The binder covers a largely hydrophobic surface near the N-terminus of a bacterial Sel1 repeat family protein. Phenylalanine, leucine and methionine side chains from a helix and its neighboring loops make up much of the patch, with charged residues along the rim. The binder is a 66-residue miniprotein with three helices.

Target sequence: MPFTLTAFQARAFDKGFLAYMFNDFDTALKIWKEKAKLGNATAQANIANLYENGNGVLKNNVLAFLWYSLAAENGSATAEKNRDVIESKMTKSELKQAKELTSLCLNSIYKNCGF

Starting binder: SLLERHKAELMELFDLPENGRGRESDARRALRIMRETMRLLAGNPGRLAKFRAFYERVKAAYDAAQ

This is the structural model for those sequences.
Amino acid sequence: MPFTLTAFQARAFDKGFLAYMFNDFDTALKIWKEKAKLGNATAQANIANLYENGNGVLKNNVLAFLWYSLAAENGSATAEKNRDVIESKMTKSELKQAKELTSLCLNSIYKNCGF
Amino acid sequence: SLLERHKAELMELFDLPENGRGRESDARRALRIMRETMRLLAGNPGRLAKFRAFYERVKAAYDAAQ
């Protein structure tokens, strides 16, 4: 069978994930921020995962909810599920803050997203 | 460190398909370096398990492209 680089590239080679797997969370966040500003749902969900777990950033369920919500808006069903799980761990005050920040982020086209 | 060298080599190899220059031998080299990385992670079962799952994803993509 002939080898096709496009199929290999599309499924396997994510440099942000590579950095993440080496625990280089600063590099992973840098790479994923660039893609997230363009509306990339996978990158947005990956940023949410960093905040949910405190990897390279201070753990923050408010920002995790925000980024999962953006990824869900951009078509990630997995991010929608993860958002619902983290919502169950949030206070009403945190959830209100997260929804306000999500609106600000969307209205600024990813410029004001709580970084 | 040897982990940092492996990371750097994999970063370079992961760039090749994006620029249209990657070959099958580059994919095989990446898989080999990932296996070597897993051996270095043998003392850290949590990291090893995560890296193995990532390796299996890359391997599956390689096999599907055969």

Every structure and binding outcome here comes from a calculation, and none from an experiment. Swaps always refer to binder positions, and each candidate is built on the running best and compared with it.

## Candidate 1

How does R23F + T37W + R47N change binding? In the starting binder, R23 grazes target F3 and L5, T37 rests against target F22, and R47 skims target M21, F22 and N23.

It sharply erodes predicted binding, and the complex cannot be modelled reliably. Tryptophan may be too bulky for threonine's place beside target F22, though the other swaps could also be responsible.

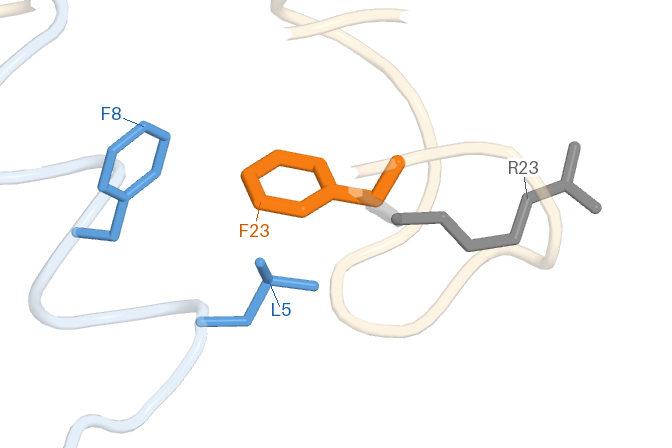
R23F near target L5 and F8, with the old side chain gray, the new one orange and target residues blue. Throughout, dashed lines are the polar contacts of just the one model drawn; the text counts only contacts that most of the models share.

## Candidate 2

True or false: would M11K + K50R + F51I cost the binder some binding? Binder M11 touches target L18 and A19, K50 touches target M21, and F51 lies against target M21 and F22.

True; much of the predicted binding is lost, and no dependable placement emerges. Lysine brings a charge to a greasy spot and isoleucine removes a broad aromatic face, either of which could loosen the fit.

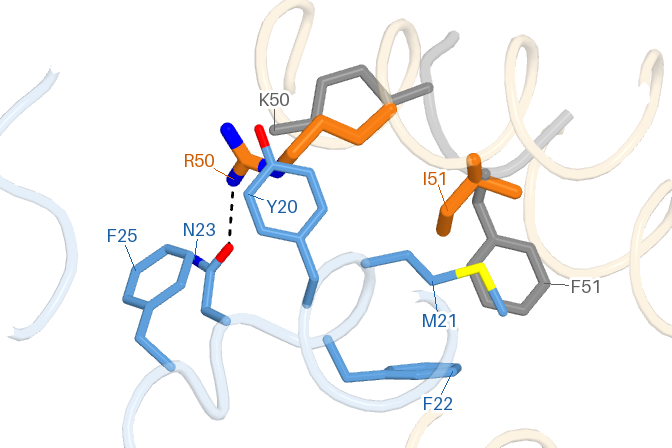
K50R and F51I beside target Y20, M21, F22 and N23.

## Candidate 3

What is your call on K7I + F14L + V58A: keep, cut or indifferent? Binder K7 lies along target F22 and forms a salt bridge with target D24. Binder F14 contacts target F13, K15 and L18, while V58 meets target F8, A12 and F13.

Cut; predicted binding worsens greatly, leaving the binder's position uncertain. Removing a charge pair while shrinking two hydrophobic side chains probably leaves too little holding the surfaces together.

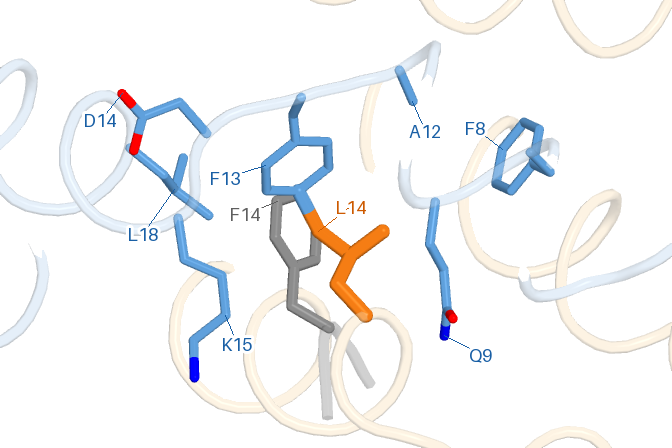
F14L among target F13, D14, K15 and L18.

## Candidate 4

Hypothetically, would K7H + N19H + E24R make binding worse or better? Binder K7 has its contacts with target F22 and D24, N19 has no steady partner on the target, and E24 leans on target F3.

Better, by prediction, so this becomes the running best. Binder H7 touches target F22 and D24 without the salt bridge, R24 still meets target F3, and H19 makes no lasting contact. Target Q9 trades binder P17 for A61, and binder A27 and Y62 leave target F8. These changes offer no clear reason for the gain.

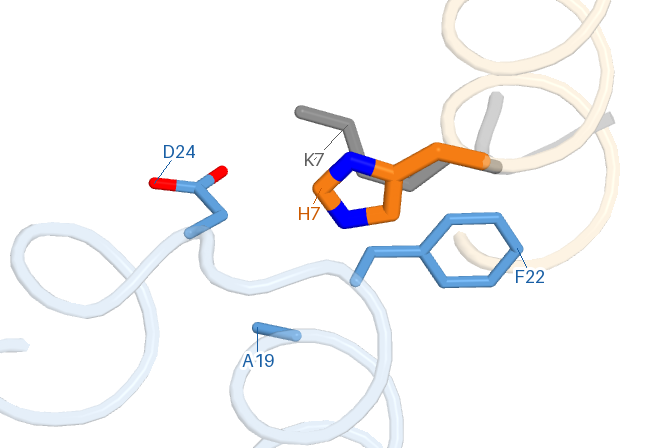
K7H next to target A19, F22 and D24.

## Candidate 5

Briefly, what does F14Q + V58Y + A61L do to binding? In the running best, F14 spans target F13, D14, K15 and L18, V58 touches target F13, and A61 touches target Q9.

Predicted binding falls steeply, and the model finds no trustworthy arrangement. Glutamine is a polar substitute for a ring that covers hydrophobic surface, and the larger side chains on the binder's third helix may crowd the target.

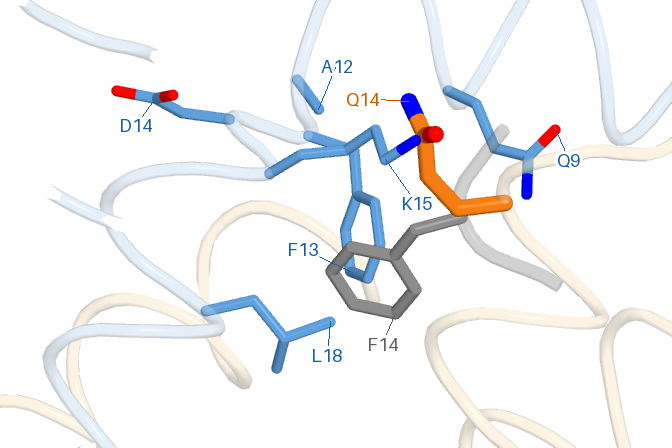
F14Q with target F13, D14, K15 and L18.

## Candidate 6

Is it true or false that L10E + F14A + R57K gives up binding? Binder L10 sits against target L18 and F22, F14 covers the stretch from target F13 to K15 plus L18, and R57 brushes target A12 and F17.

True; the predicted loss is large, with no reliable structure to inspect. Target L18 would get a carboxylate and a mere methyl group in place of hydrophobic neighbors, which probably matters more than the conservative swap at 57.

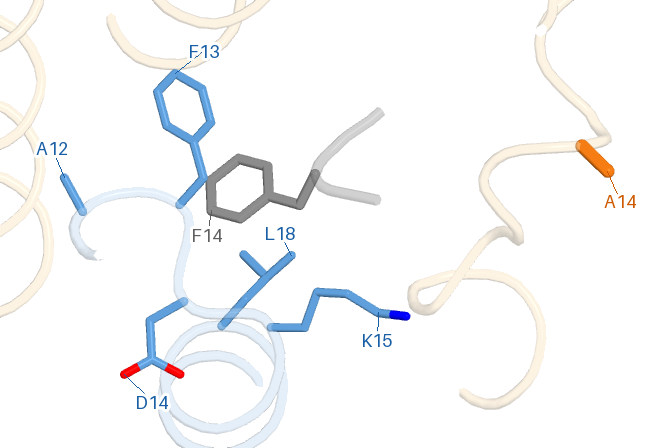
F14A, laid onto the earlier design's pose, near target F13, K15 and L18.

## Candidate 7

Would you keep, cut or shrug at H7M + M11T + Y62K? Binder H7 meets target F22 and D24, M11 reaches target K15 and L18, and Y62 rests on target F3.

Cut; binding is computed to be far weaker, and the binder's placement is doubtful. Threonine lacks methionine's reach and lysine lacks tyrosine's ring, so hydrophobic contact may thin at two separate sites.

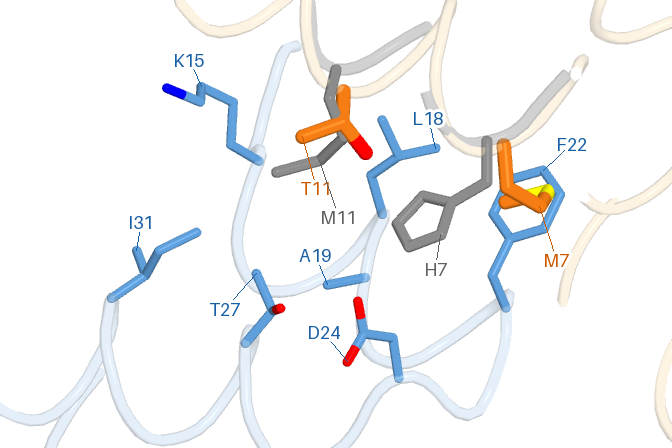
H7M and M11T, laid onto the earlier design's pose, beside target K15, L18, F22 and D24.

## Candidate 8

Would K50F + A61G + A64F leave this a better or a worse binder? Binder K50 only grazes target M21, A61 sits against target Q9, and A64 lightly touches that same glutamine.

Much worse, in the prediction, which yields no convincing complex. Glycine may destabilize the binder's third helix, and the added rings may not fit, but there are no dependable contacts to settle it.

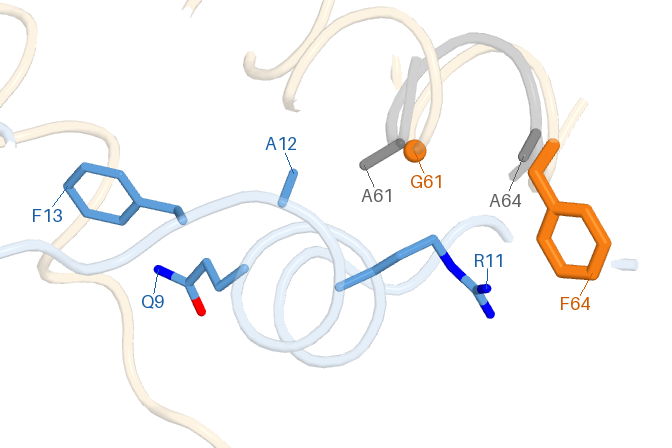
A61G and A64F near target Q9, R11, A12 and F13.

## Candidate 9

How, in short, does H7K + K50R + A65S affect binding? Binder H7 contacts target F22 and D24, K50 skims target M21, and A65 touches target F3.

It cuts deeply into predicted binding. Binder K7 restores the salt bridge to target D24, and R50 lies against target Y20 and M21 and hydrogen-bonds to target N23. However, S65 lets go of target F3 and the binder shifts, pulling its L3 off target F22 and its F14 off target F13 and D14. The new polar bonds apparently cannot repay the disturbed packing.

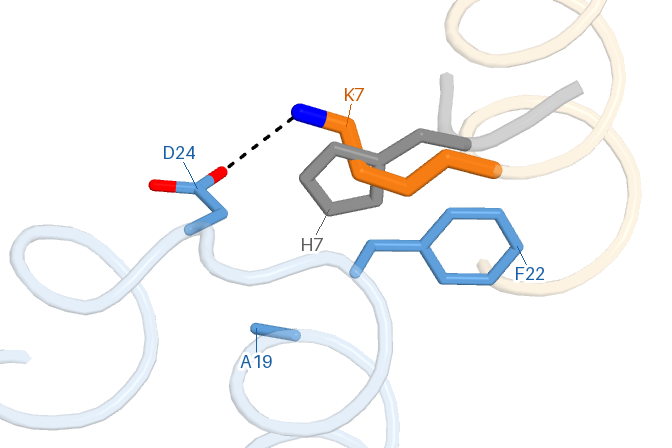
H7K beside target A19, F22 and D24.

## Candidate 10

True or false: does H6L + H7M + T37Y sacrifice binding? All three old residues border target F22: binder H6 lightly, H7 while also touching target D24, and T37 from the second helix.

True; predicted binding drops heavily, and the pose is unresolved. As in candidate 1, a large aromatic replaces T37, which suggests limited room there, although neither candidate tests that swap alone.

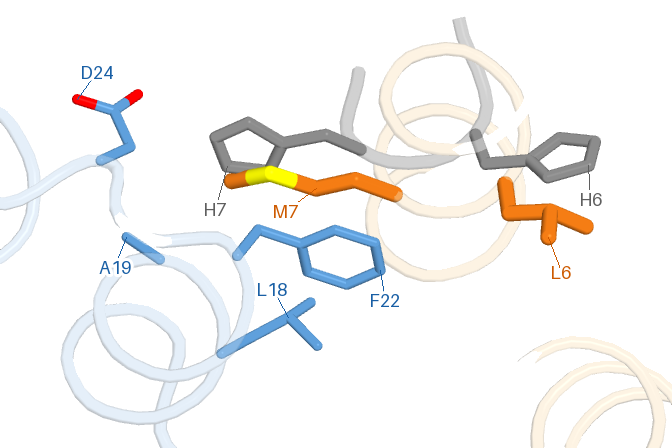
H6L and H7M around target L18, F22 and D24.

## Candidate 11

Keep, cut or indifferent: where does P17F + A61F + A65H fall? Binder P17 touches target L5 and F13, A61 meets target Q9, and A65 meets target F3.

Cut; predicted binding worsens. Yet the contacts broaden: binder F17 adds target F3, F61 adds target L5, A12 and F13, and H65 hydrogen-bonds to target Q9. Binder E18 also pairs with target K15, and R47 bonds to the backbone of target F22. The contacts do not explain the loss, though three new rings in one region may strain the fit.

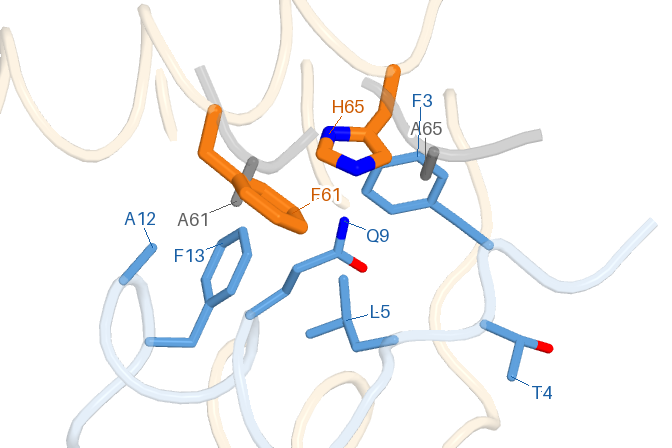
A61F and A65H against target F3, L5, Q9, A12 and F13.

## Candidate 12

Suppose the binder carries H7K + P17L + R24E: is binding worse or better? Binder H7 touches target F22 and D24, P17 lies against target L5 and F13, and R24 rests on target F3.

It is predicted to be better, and this becomes the running best. Binder K7 regains its salt bridge, E24 stays on target F3, and L17 keeps proline's partners. Binder E18 now touches target F13 and pairs with target K35, despite approaching the like-charged target D14, while binder F14 leaves target D14 and K15. Leucine may suit the hydrophobic spot and free the backbone to reposition E18, but its effect is not isolated.

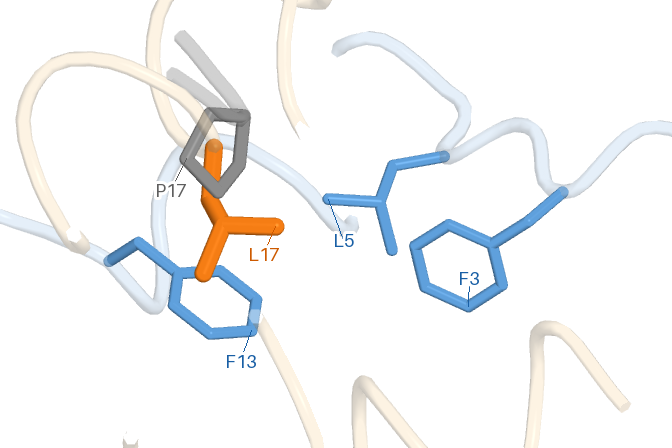
P17L near target F3, L5 and F13.

## Candidate 13

Put briefly, how does binding respond to E24D + A61S + Y62F? In the running best, E24 and Y62 both touch target F3, and A61 touches target Q9.

Predicted binding stays about as is, and the running best stands. Binder D24 and F62 still meet target F3, though A65 slips off it. Binder S61 remains against target Q9 and hydrogen-bonds to its backbone. These conservative swaps seem to preserve the fit, with tyrosine's hydroxyl apparently dispensable.

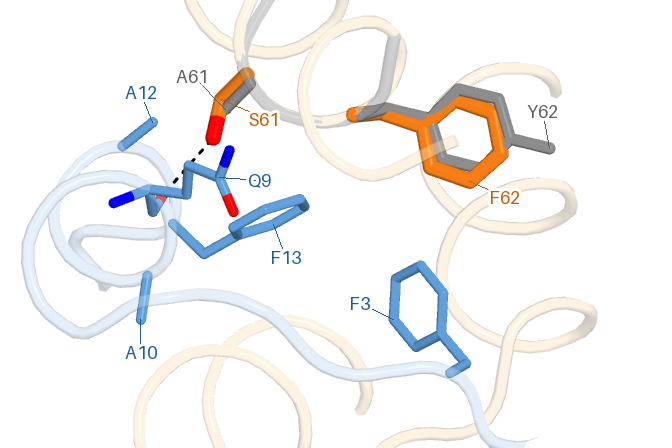
A61S and Y62F beside target F3, Q9 and F13.

## Candidate 14

True or false: would binding suffer from F14E + R47K + F51P? Binder F14 rests on target F13 and L18, R47 brushes target M21, F22 and N23, and F51 covers target M21 and F22.

True; a great deal of predicted binding goes. The binder shifts, and its E14 keeps the old partners while forming a salt bridge with target K15. Binder K47 only grazes target N23, and P51 loses target F22. A charge pair is probably poor compensation for two aromatic rings, and proline may distort the third helix.

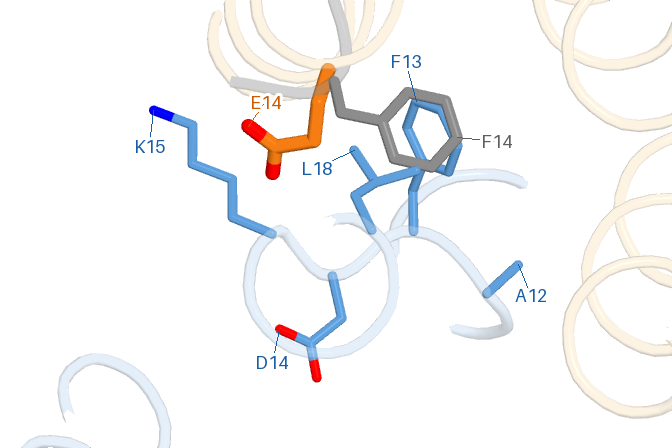
F14E among target F13, D14, K15 and L18.

## Candidate 15

Does L3G + F14I + E24R earn a keep, a cut or neither? Binder L3 lies against target F22, F14 against target F13 and L18, and E24 against target F3.

A cut; modelled binding is far poorer. Binder G3 hardly reaches target F22, I14 touches target F13, K15 and L18, and R24 stays on target F3. Elsewhere, binder L17 leaves target L5 and F54 leaves target M21. Since E24R was part of an improvement in candidate 4, lost hydrophobic bulk at 3 and 14 is the likelier cause.

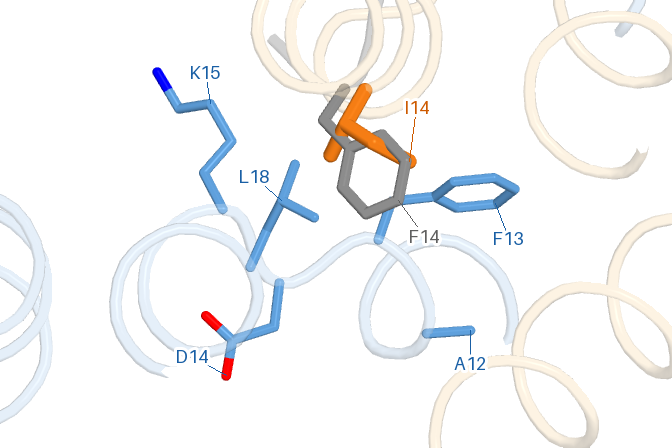
F14I with target F13, K15 and L18.

## Candidate 16

Would L3F + L17F + F51Y help binding or harm it? Binder L3 meets target F22, L17 meets target L5 and F13, and F51 meets target M21 and F22.

It harms predicted binding severely. The binder's F3 and Y51 retain the old partners, but its F17 trades target F13 for F8. Binder A27, V58 and A61 also pick up target F8, while K50, R57 and A61 lose target M21, F17 and Q9, respectively. The bulkier side chains may force a less favorable arrangement of the target's N-terminal end.

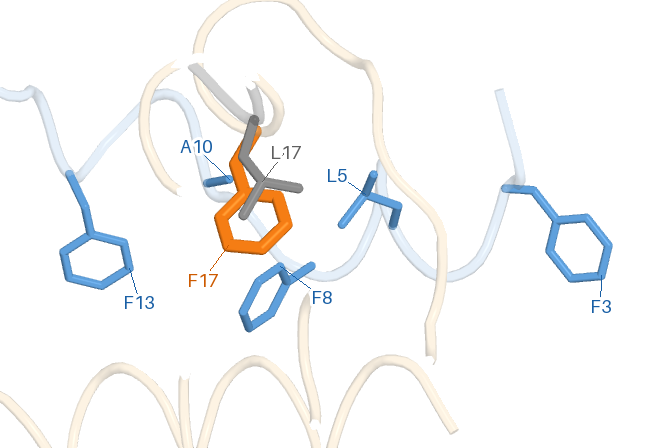
L17F near target F3, L5, F8 and F13.

## What the target wants

The overall best is candidate 12, with a confidently modelled interface and far better predicted binding than the start. Because positions 7 and 24 have reverted, it differs from the start only by P17L + N19H, and neither swap is tested alone.

Final binder: SLLERHKAELMELFDLLEHGRGRESDARRALRIMRETMRLLAGNPGRLAKFRAFYERVKAAYDAAQ

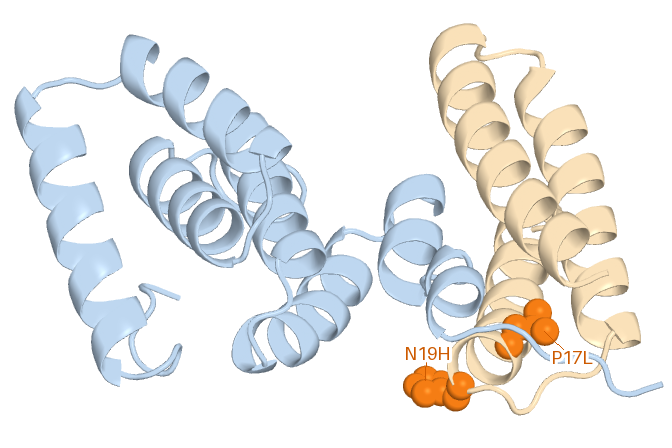
The whole final complex, with the target pale blue, the binder pale orange and side chains that differ from the start as orange spheres.

The predictions favor continuous hydrophobic cover over target F13, L18, M21 and F22. Binder L3, L10, M11, F14, F51, F54 and V58 supply it, with compact T37 beside target F22. Phenylalanine at 14 looks especially worth keeping: every candidate replacing it fares far worse, though always with other swaps present.

Toward the target's N-terminus, the models favor leucine at binder position 17 against target L5 and F13, a small residue at 61 beside target Q9, and an aromatic at 62 on target F3. At the rim, binder K7, D15 and E18 pair with target D24, K15 and K35, although histidine is tolerated at 7 and position 24 accepts either charge.

The predictions argue against shrinking or charging the central hydrophobic residues, putting glycine or proline into the contacting helices, and adding large rings at 17, 37 or 61. Extra hydrogen bonds and salt bridges do not appear to make up for disturbed packing.